The target is an adhesin from Pseudomonadota, and the sequence used here may represent a single domain of it.

Target sequence: MKCLTAFCLVVALASCAAHPNRTTKCPPAHFTYVGTERVDGLTYGRFQITHNADQPLQLWVDERRRLNSRTARAEMRRTGEDAWRPYNVILEEITPGAIGLSIGQGEQQVVLFDGDGVFLPGQSSADTEYSIVVRDAAGCEHRSASFIP

The binder is a 68-residue miniprotein in which a loop joins two helices.

Starting binder: HLPLPEGIDEEEFERYFRRHGRARFRALLEKYREAKRRGTIPALFSEEDFRRRFFLKILQVYRRALAQ

Here is the predicted structure of the unmutated complex.
Amino acid sequence: MKCLTAFCLVVALASCAAHPNRTTKCPPAHFTYVGTERVDGLTYGRFQITHNADQPLQLWVDERRRLNSRTARAEMRRTGEDAWRPYNVILEEITPGAIGLSIGQGEQQVVLFDGDGVFLPGQSSADTEYSIVVRDAAGCEHRSASFIP
Amino acid sequence: HLPLPEGIDEEEFERYFRRHGRARFRALLEKYREAKRRGTIPALFSEEDFRRRFFLKILQVYRRALAQ
Repeated sequence: MKCLTAFCLVVALASCAAHPNRTTKCPPAHFTYVGTERVDGLTYGRFQITHNADQPLQLWVDERRRLNSRTARAEMRRTGEDAWRPYNVILEEITPGAIGLSIGQGEQQVVLFDGDGVFLPGQSSADTEYSIVVRDAAGCEHRSASFIP
Repeated sequence: HLPLPEGIDEEEFERYFRRHGRARFRALLEKYREAKRRGTIPALFSEEDFRRRFFLKILQVYRRALAQ
């Protein structure tokens, strides 16, 4: 019914029939806080990624594997609560541009996240836990395990 | 005050910061203060920390613009 006969561009019908928004499948990826790292005088959170699906996980990072600020955010909650609320990371908007990072099945990689004040010394409290939410190149969001920095 | 990396012309960076960083700094400072009032950032993230982090980040942008 759609493009059944309307177009003599039959060879191009594959392009006419569907848009590349058929990414309803979001392979799981697990992000785990594994400590901090200092880069150029700033402290970043280190997150280990484990990917167990056939399709590679594609992320946007810079040359130091710092997550692109437009694709990653922090959220916070009181320990024991269910709901996450936004942590307002102010300075990520000036993070450098993106390089593609591909993570294959069974591969483990570490990326860095700039959370402004989240990783400051003396900041952690048993009363507050965080997670990061990272959007991959296919548009899938992945939440890290909760952590206390 | 943080030392500038090797190969950076101090006068040129100062001009860059005044032209491109100052207005951005003011805008982001307002966002920082609002977030602090609303309690959506850690209490220990001081204005001094904010200024230091902004300086370092604008320096990163400048260095990448030079390397283009």

The site lies mostly in the target's loops, including the stretch from Val89 to Thr95, a segment between Asp114 and Pro121, and a charged cluster of Asp62, Glu63 and Arg66. Strand residues such as Arg38 and Leu42 also contribute. Every verdict on binding here is computed from predicted structures, with nothing measured. Each variant is made from, and compared with, the best design so far, called the incumbent.

## Variant 1: I58W

Ile58, in the binder's second helix, only grazes target Ile94. Replacing it with tryptophan is predicted to be neutral, so the starting design remains the incumbent. The larger ring finds no lasting partner, which suggests that extra bulk here adds no useful interface.

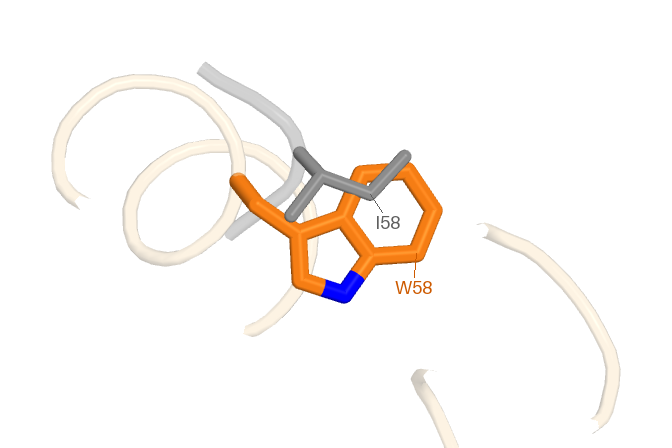
The I58W mutation, with the old side chain gray and the new one orange; target residues, blue in other close-ups, are too distant to appear. Only one of the repeated predictions is pictured each time, with dashes for its possible hydrogen bonds; a bond that most other predictions lack is treated as absent in the text.

## Variant 2: R53K + L56K

Binder Arg53 forms salt bridges with target Asp114 and Asp116, hydrogen-bonds to the latter's backbone and rests against target Leu42. Binder Leu56 covers target Gly41 and Leu42. With lysine at both positions, the variant scores below the incumbent and cannot be placed reliably. Lysine may span two carboxylates less well than arginine's broad guanidinium group, but losing the leucine could also be responsible.

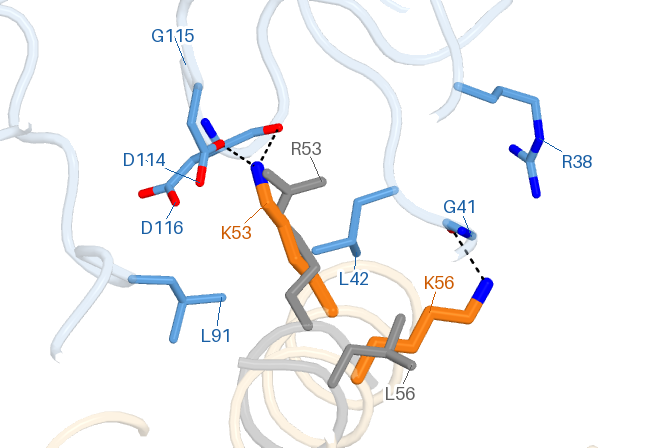
R53K + L56K near target Gly41, Leu42, Asp114 and Asp116.

## Variant 3: F50E

Phe50, in the binder's second helix, lies against target Leu91. Computed binding goes down sharply with glutamate, and the binder's placement becomes uncertain. The likely cost is that of exchanging a nonpolar contact for a charge that must shed water beside a leucine.

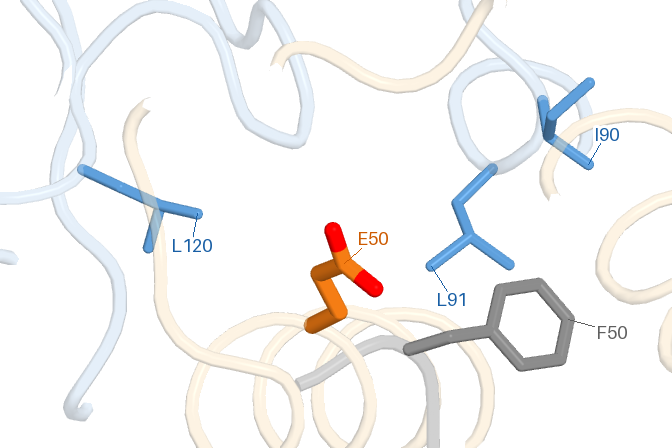
F50E, with the variant laid onto the earlier pose, near target Ile90, Leu91 and Leu120.

## Variant 4: R24L + R64H

Arg24, in the binder's first helix, brushes target Glu93 and Ile94. Arg64, in the second, pairs with target Asp62 and Glu63 and touches Pro96, but also sits near the target's positive Arg66. The double mutation scores level with the incumbent and is not kept. Leu24 meets target Ile94, while His64 lies against target Pro96 and Gly97 without the salt bridges. Gains and losses may cancel, or both may be small.

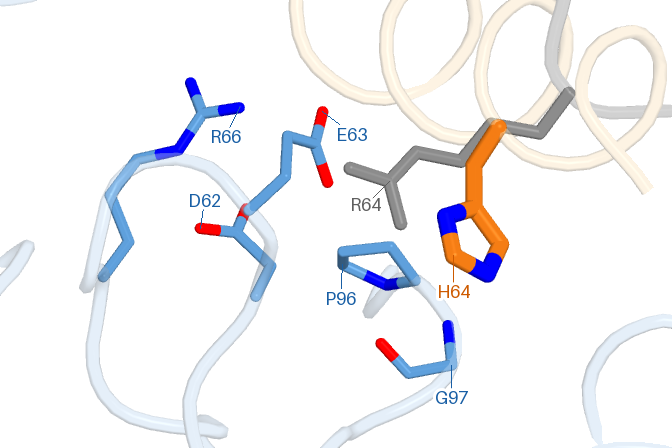
R64H among target Asp62, Glu63, Arg66, Pro96 and Gly97.

## Variant 5: F45G + R64Y

Phe45, in the binder's loop, contacts target Asp116, Gly117 and Leu120, while binder Arg64 faces the charged cluster. Together the mutations are predicted to be harmless, and the incumbent stays. Gly45 makes a backbone hydrogen bond to target Gln123, and Tyr64 leans on target Pro96. The contacts do not readily explain why losing the loop's ring costs so little.

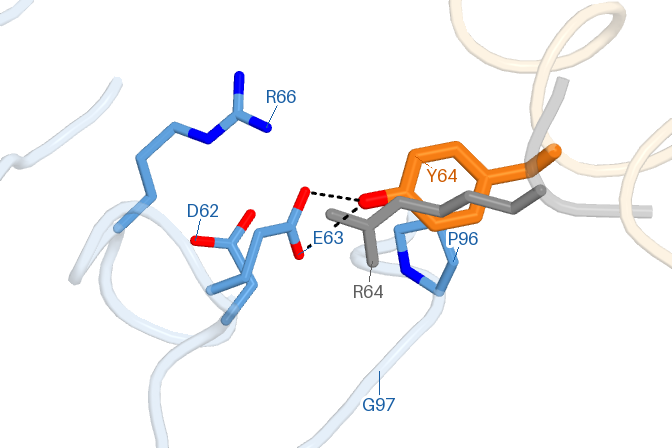
R64Y beside target Asp62, Glu63, Arg66 and Pro96.

## Variant 6: R24L + F45Y

This pair alters binder Arg24, at the fringe of target Glu93 and Ile94, and binder Phe45, against target Asp116, Gly117 and Leu120. Computed binding is essentially unchanged, so neither mutation is retained. Tyr45 preserves the ring contacts and adds a hydrogen bond to target Asp116, whereas Leu24 scarcely reaches target Ile94. An added hydrogen bond evidently does not guarantee a net gain.

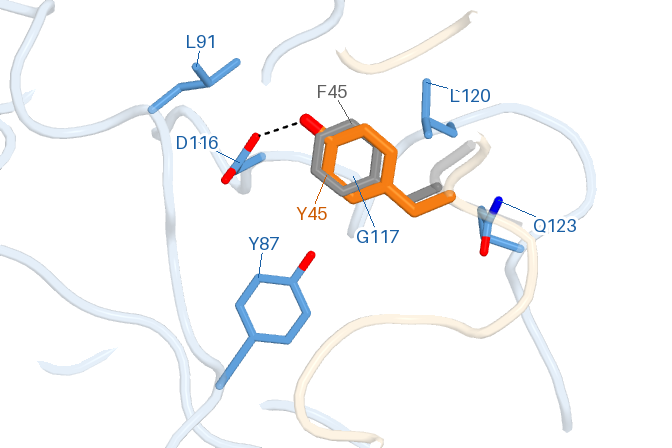
F45Y with target Asp116, Gly117 and Leu120 nearby.

## Variant 7: I41V

Binder Ile41 sits in the loop, against target Tyr87 and Asn88. Shortening it to valine is predicted to be neutral, leaving the incumbent in place. Val41 retains only the contact with the target's tyrosine, which may be enough at this position.

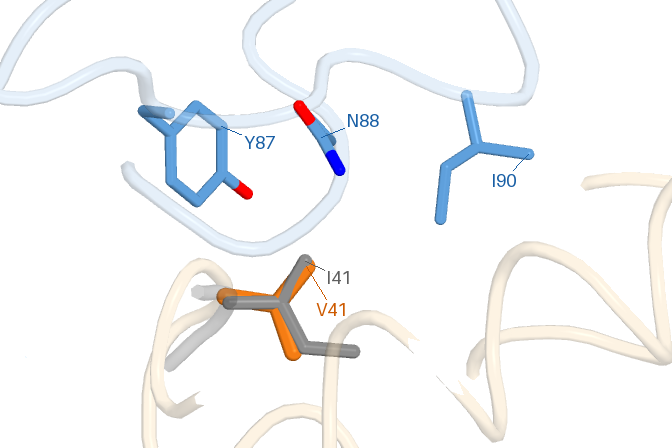
I41V next to target Tyr87, Asn88 and Ile90.

## Variant 8: A35N

Ala35, in the binder's first helix, touches target Asn88. The asparagine variant scores about the same and is set aside. Its amide hydrogen-bonds to target Asn88, and the side chain also reaches target Ile90. The new bond probably just replaces one that the amide would make with water.

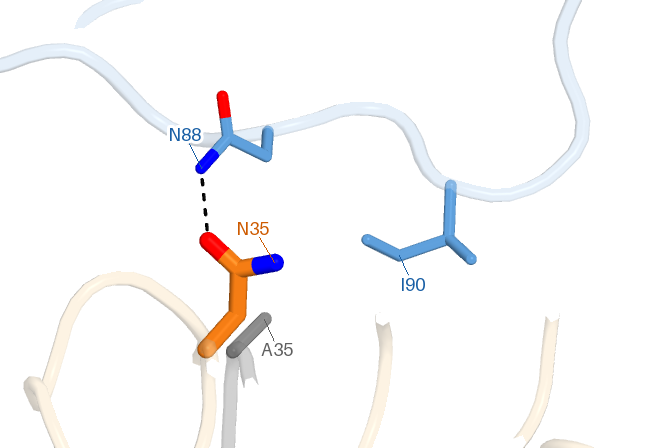
A35N alongside target Asn88 and Ile90.

## Variant 9: R64A

Binder Arg64, the partner of target Asp62 and Glu63, is now mutated alone. Alanine leaves computed binding about where it was, and the incumbent stands. Ala64 has no persistent contact, so the salt bridges seem to bring little net benefit in this background, perhaps because repulsion from target Arg66 offsets them.

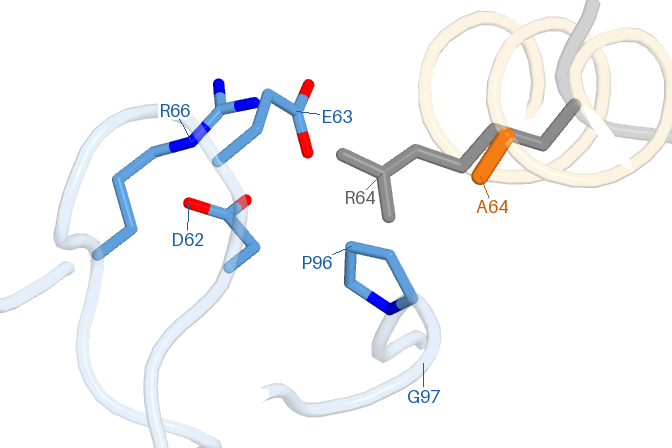
R64A near target Asp62, Glu63 and Arg66.

## Variant 10: P42F + R53H

Pro42, in the binder's loop, rests on target Tyr87 and Gln123, and binder Arg53 bridges target Asp114 and Asp116. The variant is predicted to bind worse and yields no dependable pose. Histidine, short and mostly uncharged, is probably a poor partner for the aspartates, although replacing the proline could also disturb the loop.

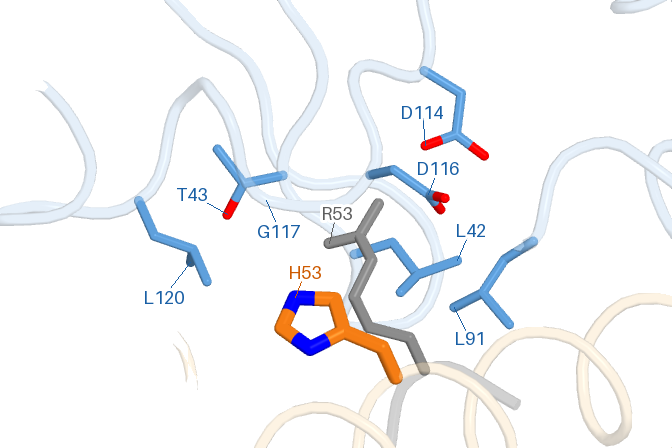
R53H near target Leu42, Asp114 and Asp116.

## Variant 11: L44A + F45Y

Binder Leu44 touches target Gln123 and hydrogen-bonds to it through the backbone. Its loop neighbor Phe45 lies over target Asp116, Gly117 and Leu120. This combination scores above the incumbent and replaces it. Ala44 still touches target Gln123, without the hydrogen bond, and Tyr45 again bonds to target Asp116. Since F45Y brings no gain when paired with R24L, the benefit may come from the alanine, from the combination, or from a tyrosine effect that R24L masks.

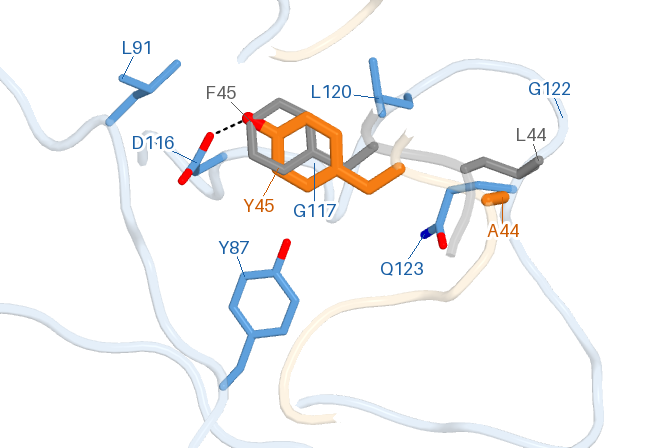
L44A + F45Y beside target Asp116, Gly117, Leu120 and Gln123.

## Variant 12: L28K

In the new incumbent, Leu28 of the first helix contacts target Ile90 and Leu91. Computed binding goes up with lysine, and the mutation is carried forward. Lys28 keeps both contacts while adding a hydrogen bond to the backbone of target Ile90 and a salt bridge with target Glu92. Its hydrocarbon stem apparently does the leucine's job while its charged tip reaches polar partners.

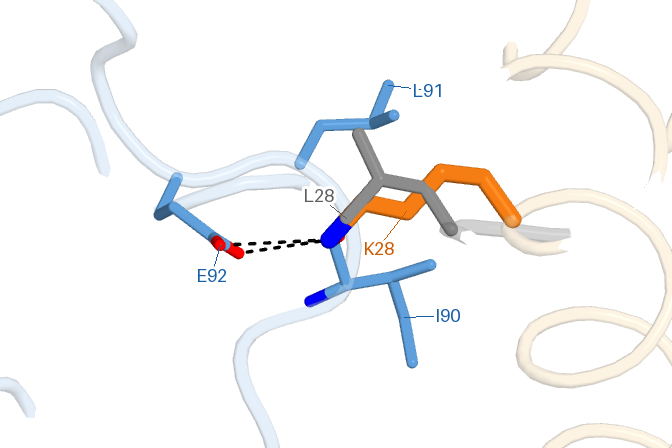
L28K against target Ile90, Leu91 and Glu92.

## Variant 13: K57H

Lys57, in the binder's second helix, runs along target Leu91 and pairs with target Glu93 and Asp114. Histidine is predicted to be strongly deleterious, and no trustworthy pose emerges. This acidic spot probably needs lysine's reach and positive charge.

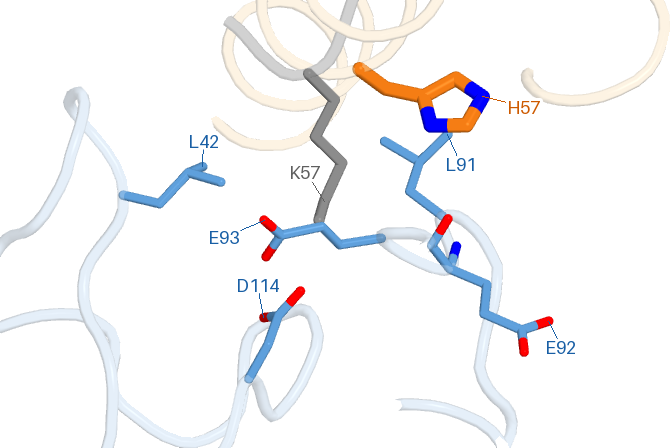
K57H among target Leu91, Glu93 and Asp114.

## Variant 14: R24P + R64V

Binder Arg24 now rests on target Ile94, and binder Arg64 supplements its salt bridges with a hydrogen bond to the backbone of target Thr95. The pair is predicted to be harmful. Neither new residue maintains contact with the target. Given the earlier tolerance of R64A, a helix-distorting proline is the likelier cause, but the background has changed and neither mutation is isolated.

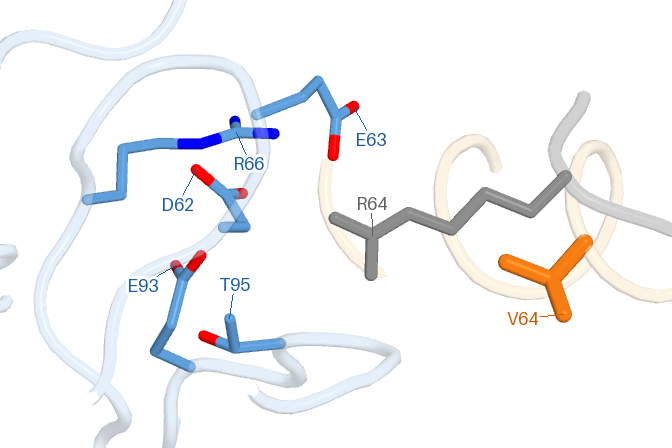
R64V near target Asp62, Glu63 and Thr95.

## Variant 15: Y32W

Tyr32, in the binder's first helix, makes only glancing contact with target Ile90. The tryptophan variant is predicted to bind about equally well and is not adopted. Trp32 is just as marginal a contact, which probably explains the lack of effect.

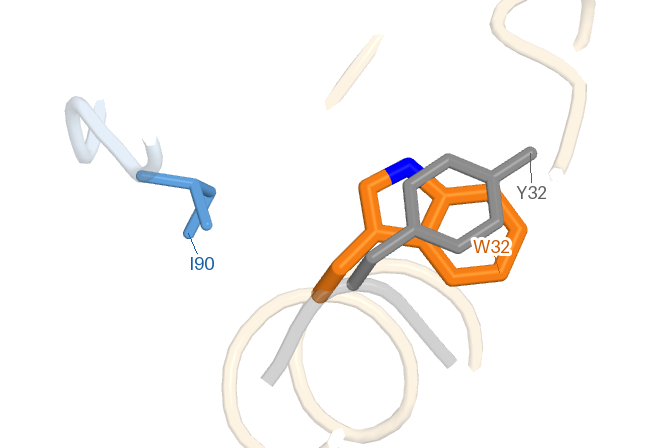
Y32W beside target Ile90.

## Variant 16: R52D + R64N

Arg52, in the binder's second helix, hydrogen-bonds to the backbone of target Gly41 near the like-charged target Arg38. Binder Arg64 engages target Asp62, Glu63 and Thr95. Computed binding goes down when both are replaced. Neither Asp52 nor Asn64 finds a steady partner, so the charge reversal creates no salt bridge to target Arg38. Lost contacts, or less positive charge facing an acidic site, could account for the decline.

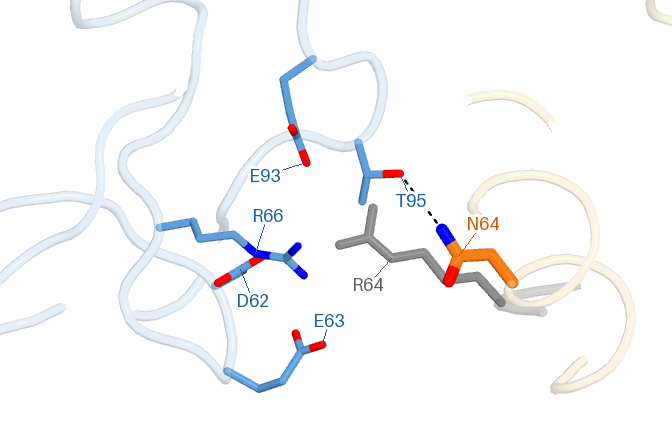
R64N with target Asp62, Glu63, Arg66 and Thr95.

## Variant 17: D49V

Asp49, in the binder's second helix, lies against target Leu120. Valine is predicted to be beneficial, and this variant becomes the incumbent. Val49 touches the same leucine, while binder Tyr32 and Ile41 gain contact with target Ile90, and binder Pro42 with target Gly117. A nonpolar side chain plausibly suits the leucine better than a carboxylate does, and removing a negative charge may also help near the target's aspartates.

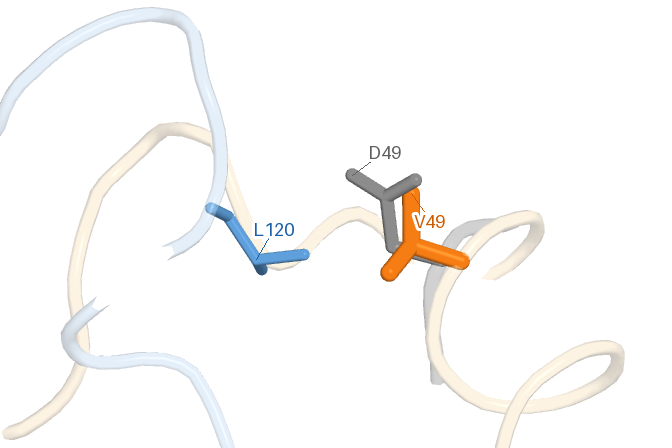
D49V next to target Leu120.

## Variant 18: E12G + V61P

Glu12, in the binder's first helix, has no regular contact with the target, whereas Val61, in the second, touches target Ile94. The variant scores far below the incumbent. Neither new residue engages the target, and binder Arg24 and Arg64 lose contact with target Ile94 and Glu93, respectively. Glycine and proline both tend to destabilize helices, so either may undermine the scaffold.

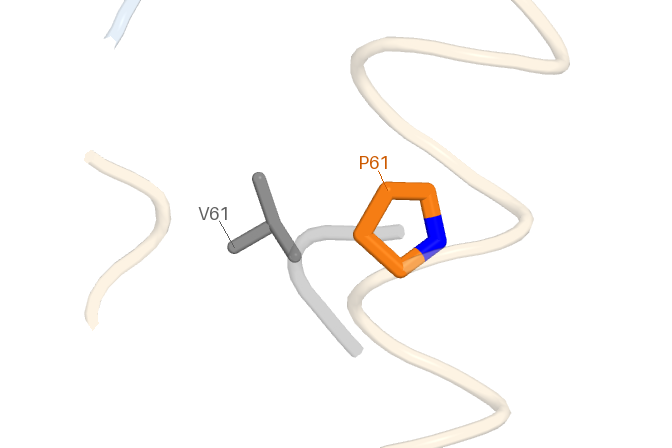
V61P, with the old binder laid onto the new pose and no target residue near enough to draw.

## Variant 19: F50I

Binder Phe50, still against target Leu91, is exchanged for a smaller, branched hydrophobic residue. The variant is predicted to bind worse, even though Ile50 touches both Ile90 and Leu91 of the target. Elsewhere, binder Arg24, Ile41 and Arg64 each lose a contact. Together with the larger loss for F50E, this suggests that the ring's shape matters as well as its nonpolar character.

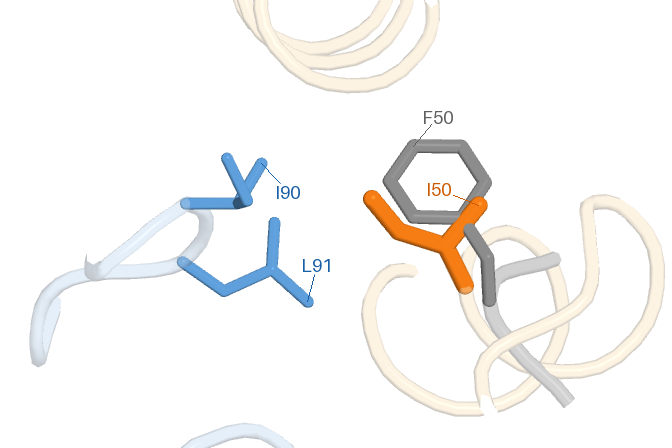
F50I against target Ile90 and Leu91.

## The resulting design

The best design is variant 17, which carries L28K + L44A + F45Y + D49V and is predicted to bind far better than the starting binder, with a confidently modelled interface.

Final binder: HLPLPEGIDEEEFERYFRRHGRARFRAKLEKYREAKRRGTIPAAYSEEVFRRRFFLKILQVYRRALAQ

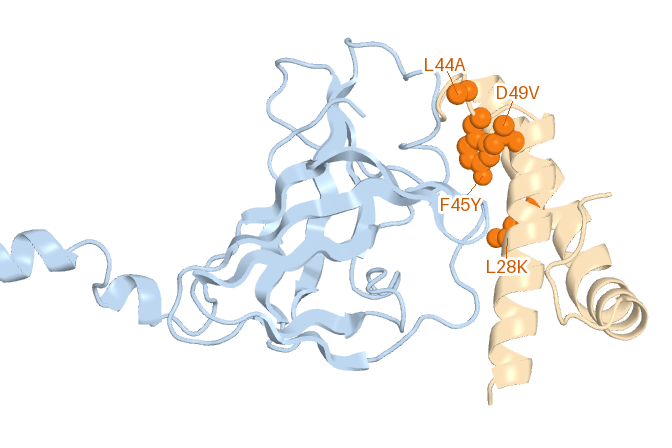
The final complex, with the target pale blue, the binder pale orange and the side chains that differ from the start as orange spheres.

The predictions favor a binder that covers the target's nonpolar loop residues and reaches the neighboring acids with long, positive side chains. Single mutations give the clearest evidence: binder Phe50 on target Leu91, Val49 on target Leu120, Lys57 beside target Asp114, and Lys28 extending across target Ile90 and Leu91 to Glu92. Paired mutations, which are less conclusive, support keeping binder Arg53 at target Asp114 and Asp116, and Leu56 on target Leu42. They also support combining a small residue at binder position 44 with a tyrosine at 45 that bonds to target Asp116.

Larger rings at binder positions 32 and 58 bring no predicted gain, and position 64 tolerates several replacements in the starting design. The changes to avoid, on these predictions, are replacing the ring at binder position 50, especially with an acid, shortening or neutralizing the basic residues at 57 and probably 53, and placing proline or glycine within the helices.